The binder covers a mostly helical surface, rich in leucine and other nonpolar side chains, on a PIN family toxin from a Bdellovibrionales toxin-antitoxin system.

Target sequence: MIRAVVDTNITVSALLFGGLPLKVVQAALSKKFIWVTSPFLIEEAERVMSSDKFGLTAHEMKTLTSPIFSIAEIVIPTQTINAIPRCPADNRVLECAVEGKCTYIVSGDRRDLLVLKKFQNVDIITARQFMDRI

Starting minibinder, 75 residues: MPEYAELTPEEQEELVEEIERFLDTTDFETEREKSIKAAVEALIRLYRRRGNRSLFPLILFYANLLLFALAQRRR

Computed backbone of the complex, before any changes:
Amino acid sequence: MIRAVVDTNITVSALLFGGLPLKVVQAALSKKFIWVTSPFLIEEAERVMSSDKFGLTAHEMKTLTSPIFSIAEIVIPTQTINAIPRCPADNRVLECAVEGKCTYIVSGDRRDLLVLKKFQNVDIITARQFMDRI
Amino acid sequence: MPEYAELTPEEQEELVEEIERFLDTTDFETEREKSIKAAVEALIRLYRRRGNRSLFPLILFYANLLLFALAQRRR
Repeated sequence: MIRAVVDTNITVSALLFGGLPLKVVQAALSKKFIWVTSPFLIEEAERVMSSDKFGLTAHEMKTLTSPIFSIAEIVIPTQTINAIPRCPADNRVLECAVEGKCTYIVSGDRRDLLVLKKFQNVDIITARQFMDRI
Repeated sequence: MPEYAELTPEEQEELVEEIERFLDTTDFETEREKSIKAAVEALIRLYRRRGNRSLFPLILFYANLLLFALAQRRR
């Protein structure tokens, strides 16, 4: 079964705008792929969603994110990766994908992650490309 | 989904009321379904108490995810 990390941009876009990012979450829910994540990626998404934009407390945010991330398999990366020195958060995505033995990273980041196209055995692709392959 | 952002406040409230009726009249069985339902209910409370219209897209997201989860179980 395909295993993939979905970066925080895609997760937050699903929540704000639906569309193709929502379909990725639905595909994980229907077990068309294994959604792999990590504590860092979960905390990052929660931090972005708990900004003043929504006015949510930490408790309220946990109530919202719990059912979403319960769909995912959580891994704890053991390897430190520094392939993208200018964007440490992107390195955390790489670490998660390697630890989770993922085939894909699903990303909207055109500047750093998507430019790599591949890291080790992991292909870095857009949500559109991913949905075409599953 | 982008189309819902163009609804008037009154149209948004009507849709929220439809979602509430759906929650009240539907049986939810799995822990995942119950968790998503709780998220929808919490968002609706905040939307009304705070007048925070920015929460409307989140209500739609979780309601759609709940409908999808229900459809998966019924197959």

Binder helix 3 runs along target Glu60, Leu64, Pro67 and Ile71, while helix 4 reaches target Leu15, Leu22, Leu29, Phe54 and Ile68. Every structure and binding effect here is computed, not measured. Each mutant is made from and compared with the baseline, meaning the best design so far.

## Mutant 1: Y62W

With Y62W, the predicted complex seems more loosely bound. Binder Tyr62 rests against target Leu64 and Ile68 and hydrogen bonds to the Leu64 backbone. The mutant has no reliable pose, but tryptophan's extra bulk and missing hydroxyl are plausible causes. Tyrosine stays.

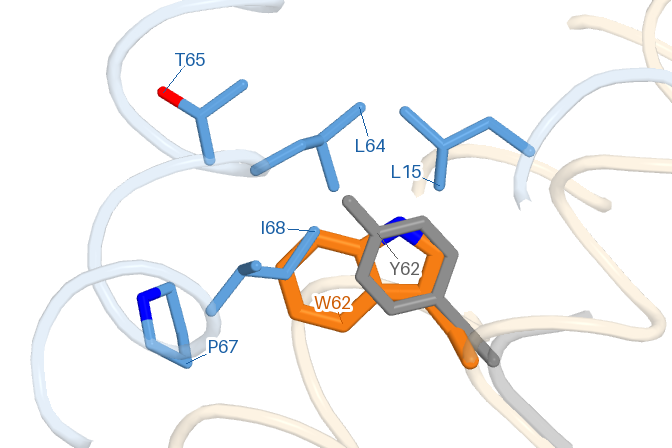
Y62W near target Leu64, Pro67 and Ile68, with the old side chain gray, the new one orange and target residues blue. In every panel, a dashed line is a polar contact in that particular model; the text goes by what most predictions agree on, which may be fewer bonds.

## Mutant 2: R32Y

With R32Y in place, the target is predicted to be engaged about as well as by the baseline. Tyrosine keeps arginine's contacts with target Leu29 and Ile71 and moves the backbone hydrogen bond from target Ser70 to Pro67. It also touches that proline, while binder Ser35 stops doing so. This apparently even trade is not kept.

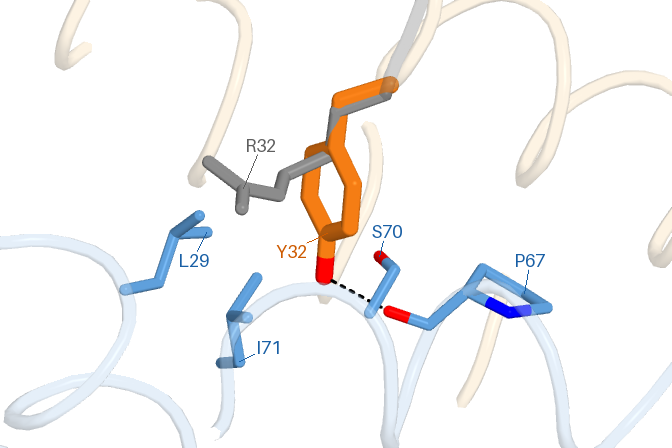
R32Y with target Leu29, Pro67, Ser70 and Ile71.

## Mutant 3: S54Q and F68S

The modelled interaction between the target and the S54Q/F68S mutant suffers. In the baseline, binder Ser54 hydrogen bonds to the target Lys53 backbone, and binder Phe68 covers target Gln26, Leu29 and Ser30. Losing the ring may matter, but the new pose is uncertain and the two effects cannot be separated. Both replacements are dropped.

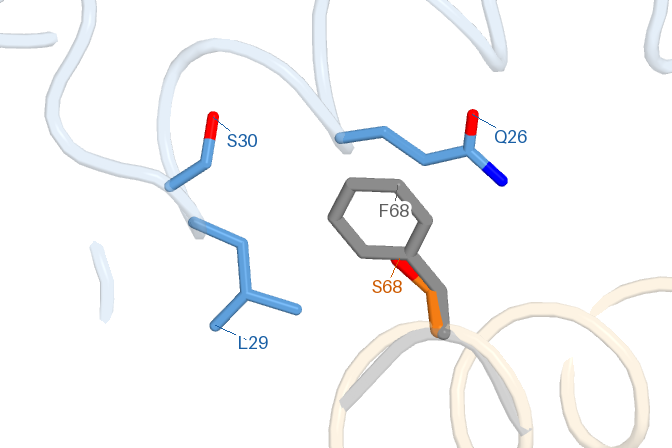
F68S laid onto the baseline pose, beside target Gln26, Leu29 and Ser30.

## Mutant 4: N64Y

N64Y appears to impair predicted binding. Binder Asn64 only grazes target Leu22 and Gln26. There may be too little room for a ring, though these faint contacts don't explain the loss and the mutant cannot be placed reliably. Asparagine stays.

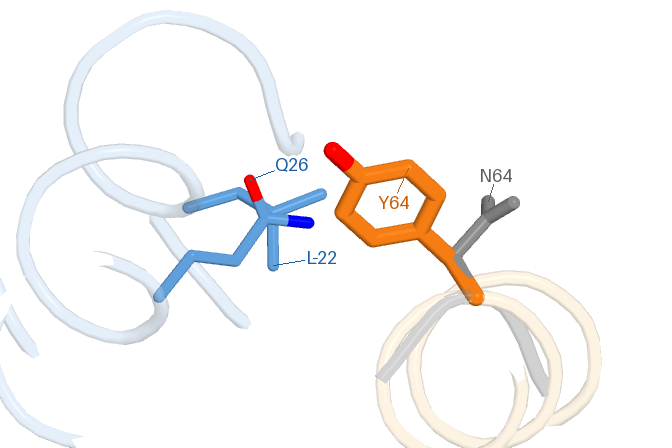
N64Y overlaid on the baseline pose, near target Leu22 and Gln26.

## Mutant 5: F61Y and L65Y

Bottom line on F61Y with L65Y: far poorer predicted binding, with no dependable pose. Binder Phe61 sits among target Ala14, Leu15, Leu22 and Ile68, and binder Leu65 meets target Leu29. Added hydroxyls and bulk probably suit this greasy patch badly, though neither replacement can be blamed alone. Neither is kept.

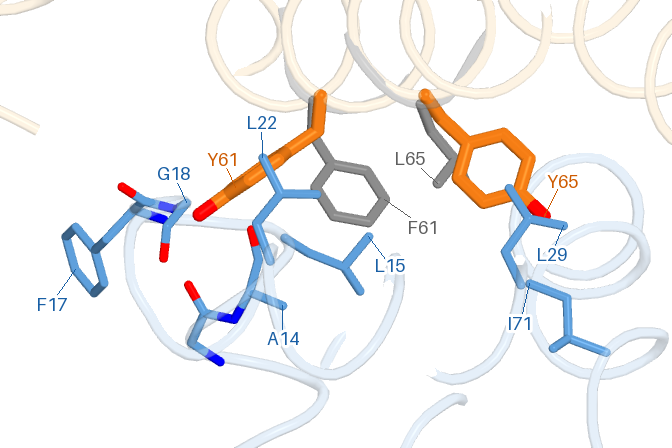
F61Y and L65Y laid onto the baseline pose, with target Ala14, Leu15, Leu22 and Leu29.

## Mutant 6: L43K

Predicted outcome of L43K: it strongly destabilizes the complex. Binder Leu43 makes a hydrophobic contact with target Leu64. No clear pose emerges for lysine, whose charge would presumably be costly to strip of water there. Leucine stays.

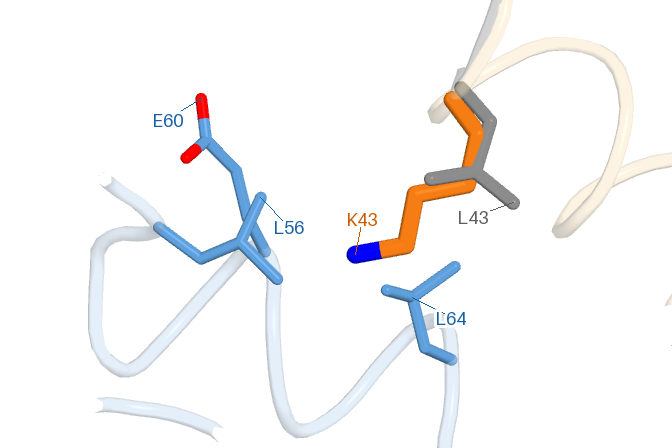
L43K overlaid on the baseline pose, near target Leu56, Glu60 and Leu64.

## Mutant 7: F68L

With F68L, the modelled complex seems more loosely bound, and its geometry is uncertain. Leucine is still hydrophobic, so the loss suggests that the broad ring of binder Phe68 matters for spanning target Gln26, Leu29 and Ser30. The ring is retained.

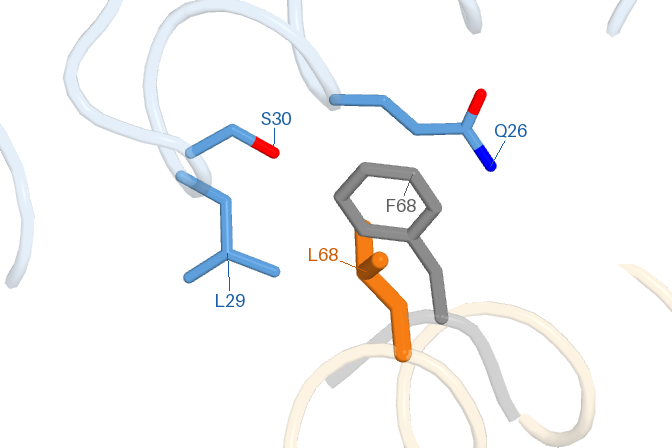
F68L beside target Gln26, Leu29 and Ser30.

## Mutant 8: L65K

With L65K in place, predicted engagement of the target is far worse than with the baseline. Binder Leu65 leans on target Leu29, which offers a charge no partner. That is a likely reason, though there is no trustworthy mutant pose to check. The replacement is discarded.

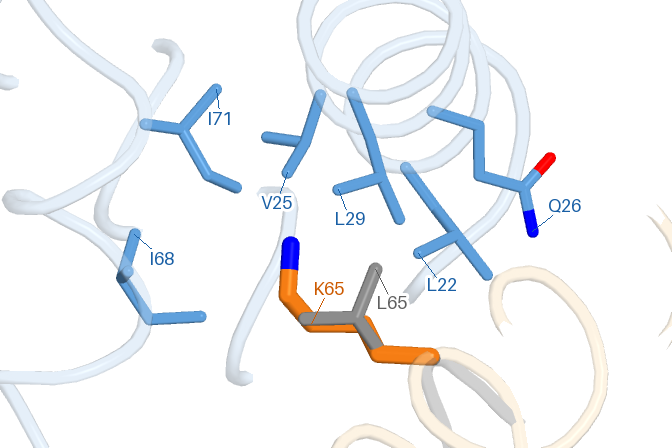
L65K laid onto the baseline pose, among target Leu22, Val25, Leu29 and Ile71.

## Mutant 9: Y62K

The computed interaction between the target and the Y62K mutant suffers badly, leaving no settled pose. A flexible, charged chain probably cannot replace the ring against target Leu64 and Ile68. Together with Y62W, this suggests a need for tyrosine's particular shape and hydrogen bond, and the baseline stands.

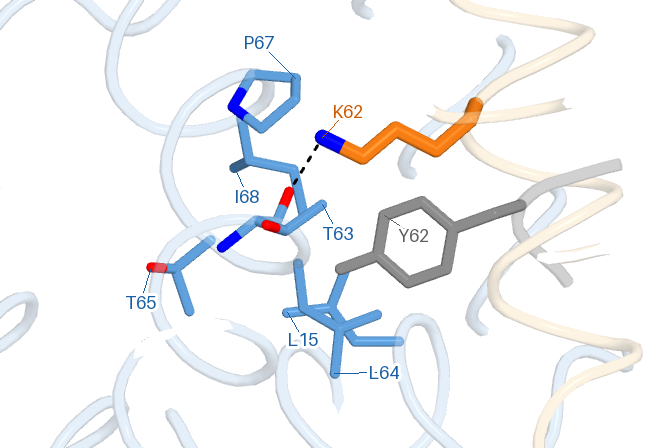
Y62K with target Leu15, Leu64 and Ile68.

## Mutant 10: A69L

A69L appears to have essentially no effect on predicted binding. Leucine turns alanine's glancing touch on target Leu29 into real packing, but binder Ala39 loses target Leu64. The changes may cancel, and alanine stays.

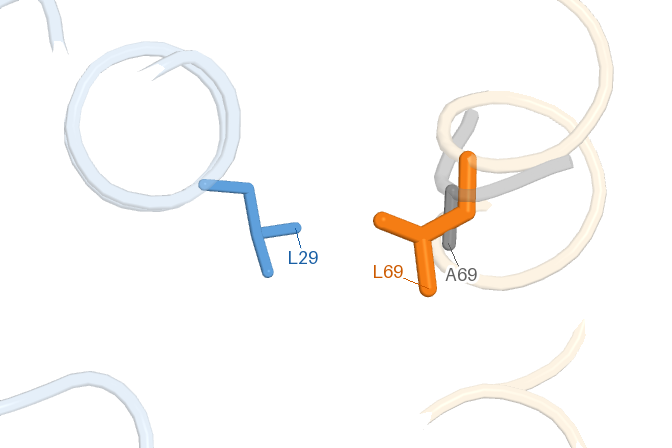
A69L next to target Leu29.

## Mutant 11: F61I

Bottom line on F61I: improved predicted binding. Isoleucine keeps target Leu15 and Leu22, gives up Ala14 and Ile68, and picks up Leu16, Phe17 and Gly18. A compact, branched side chain seems to fit better where this target helix runs into a loop. This becomes the baseline.

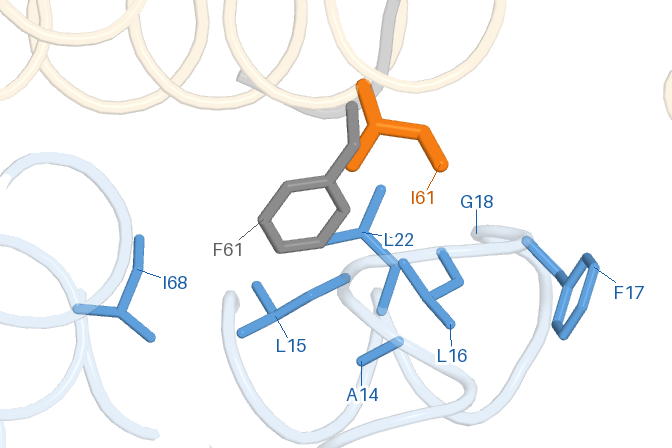
F61I with target Ala14 through Gly18, Leu22 and Ile68.

## Mutant 12: A5M

Predicted outcome of A5M: it leaves the complex about as stable as before. Neither side chain at this helix 1 position steadily contacts the target. Elsewhere, binder Ser54 gains a contact with target Phe54, to no evident benefit. A5M is not carried forward.

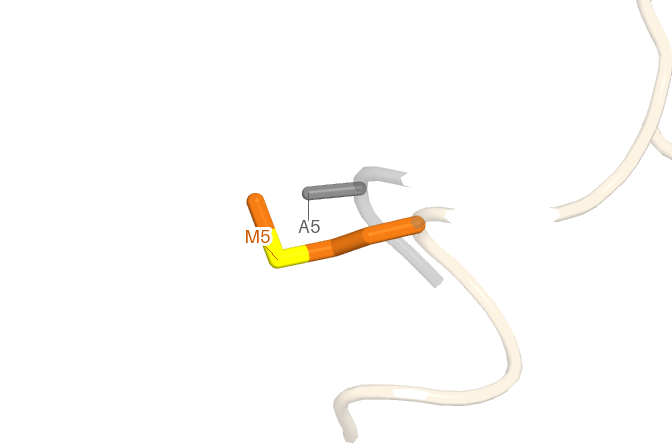
A5M, with no target residue close enough to draw.

## Mutant 13: S54I and L55F

With S54I and L55F, the predicted complex seems more tightly bound. Binder Ile54 trades serine's hydrogen bond to the target Lys53 backbone for packing against target Lys53 and Phe54. Binder Phe55 keeps leucine's contact with target Phe54 and adds Leu56, although binder Ile61 loses target Leu15. Burying more nonpolar surface probably helps, but credit goes only to the pair. Both join the baseline.

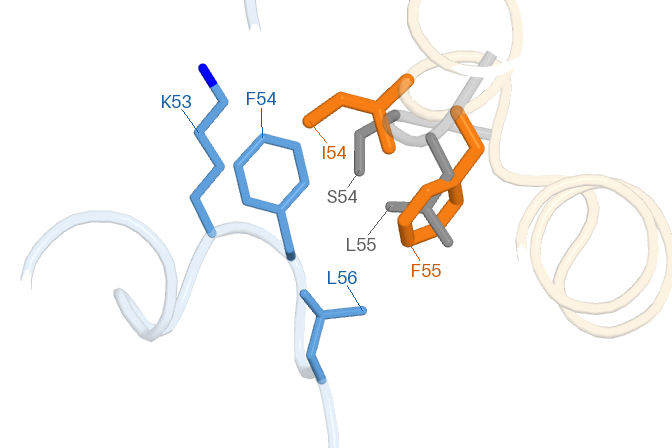
S54I and L55F with target Lys53, Phe54 and Leu56.

## Mutant 14: E3N

With E3N in place, the target is expected to be engaged about as well as by the baseline. This helix 1 position has no lasting target contact before or after, which may be why. Binder Ile61 regains target Leu15, but the baseline is unchanged.

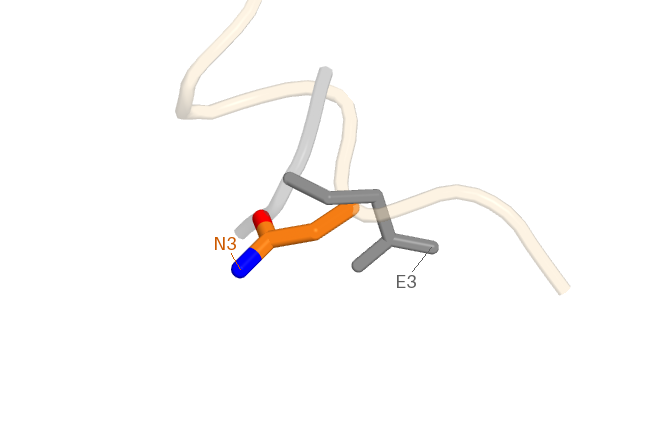
E3N, with no target residue near enough to show.

## Mutant 15: I36Y and I61L

The predicted interaction between the target and the I36Y/I61L mutant suffers severely. In the baseline, binder Ile36 just brushes target Pro67, while binder Ile61 contacts target Leu16, Phe17, Gly18 and Leu22. A buried hydroxyl or altered branching could be responsible, but the mutant has no credible pose and neither change is isolated. Both are dropped.

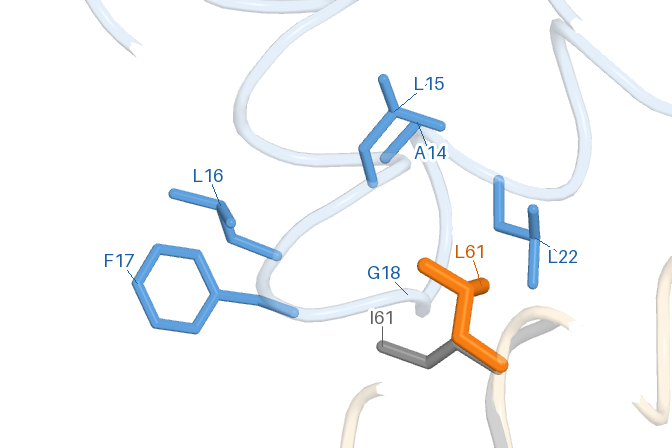
I61L laid onto the baseline pose, near target Leu16, Phe17, Gly18 and Leu22.

## Mutant 16: L46F

L46F appears to impair modelled binding. Phenylalanine keeps leucine's contact with target Glu60 and adds target Leu56, so the contacts don't explain the loss. Touching more residues does not guarantee a better fit, and leucine stays.

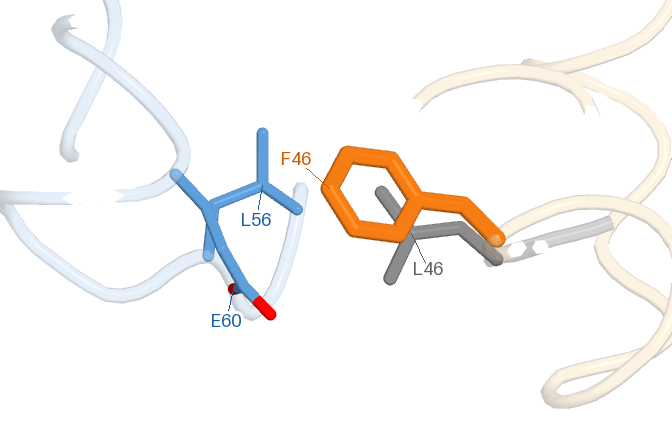
L46F beside target Leu56 and Glu60.

## Mutant 17: S35E

Bottom line on S35E: much poorer predicted binding. The small binder Ser35 lies against target Pro67, where a longer, charged side chain may crowd the helices or lose its hydration. The mutant's placement is unresolved, and serine is retained.

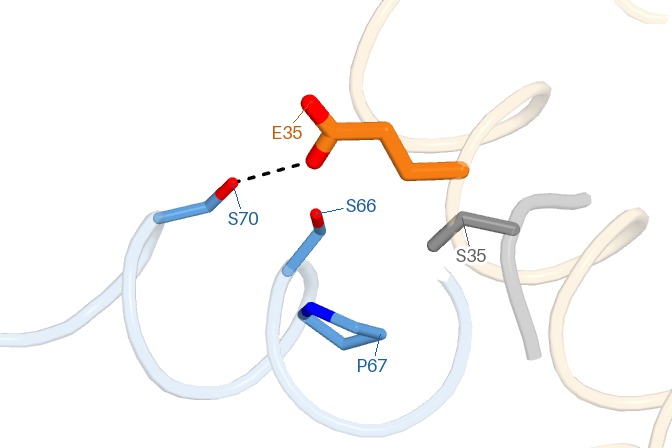
S35E overlaid on the baseline pose, with target Ser66, Pro67 and Ser70.

## Mutant 18: I36F

Predicted outcome of I36F: it stabilizes the complex. Where isoleucine hardly reaches target Pro67, phenylalanine lies against both Pro67 and Ile68, probably filling spare nonpolar space. Binder Arg32 and Asn64 gain hydrogen bonds to target Ser70 and Gln26, respectively. Binder Ile61 recovers target Leu15, while binder Phe68 loses target Ser30. Since a ring fits here, ring size alone is unlikely to explain the I36Y/I61L result. I36F is kept.

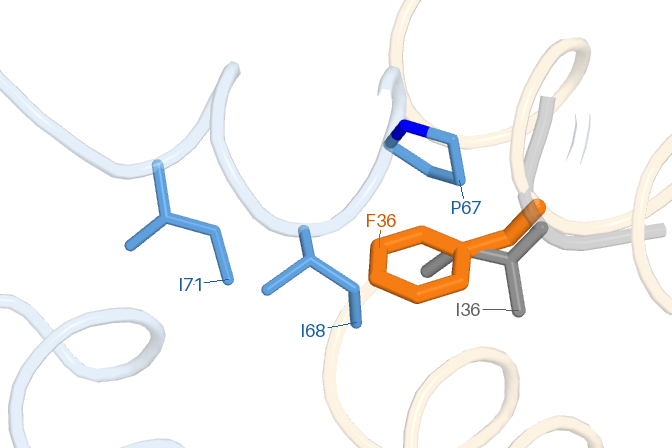
I36F with target Pro67, Ile68 and Ile71.

## What the target wants

The best design overall carries I36F, S54I, L55F and F61I. It is predicted to bind far better than the start, with a confidently modelled interface.

Final sequence: MPEYAELTPEEQEELVEEIERFLDTTDFETEREKSFKAAVEALIRLYRRRGNRIFFPLILIYANLLLFALAQRRR

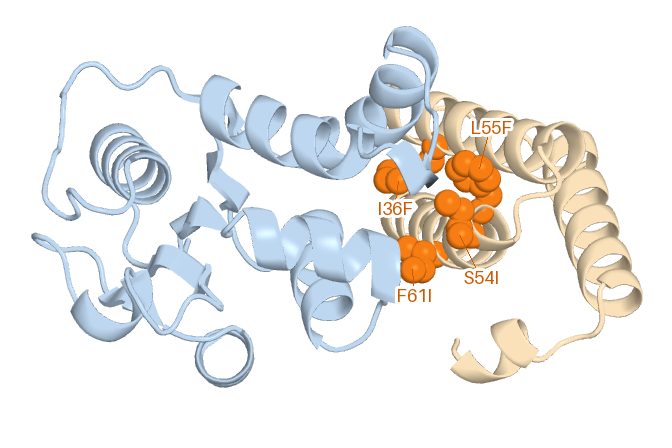
The whole final complex, with the target pale blue, the binder pale orange and side chains that differ from the start as orange spheres.

The predictions favor hydrophobic side chains matched in shape to each patch. Around target Leu64, Pro67 and Ile68, that means binder Phe36, Leu43 and Tyr62, the last also supplying a hydrogen bond, with the small Ser35 alongside. Target Leu15, Phe17, Gly18 and Leu22 prefer the branched binder Ile61 to phenylalanine. Target Phe54 and Leu56 suit the binder pair Ile54 and Phe55, while the target helix bearing Leu22, Gln26 and Leu29 takes the aliphatic binder Leu65 and aromatic Phe68.

Polar contacts complete the modelled interface: binder Arg32 with target Ser70, binder Asn64 with target Gln26, and a salt bridge, untested by replacement, from binder Arg50 to target Glu60.

On the binder, the predictions argue against lysine at 43, 62 or 65, glutamate at 35, and losing the ring at 68. They also disfavor extra aromatic bulk at 46, 62 or 64, so a larger side chain looks worthwhile only where the target has room for it.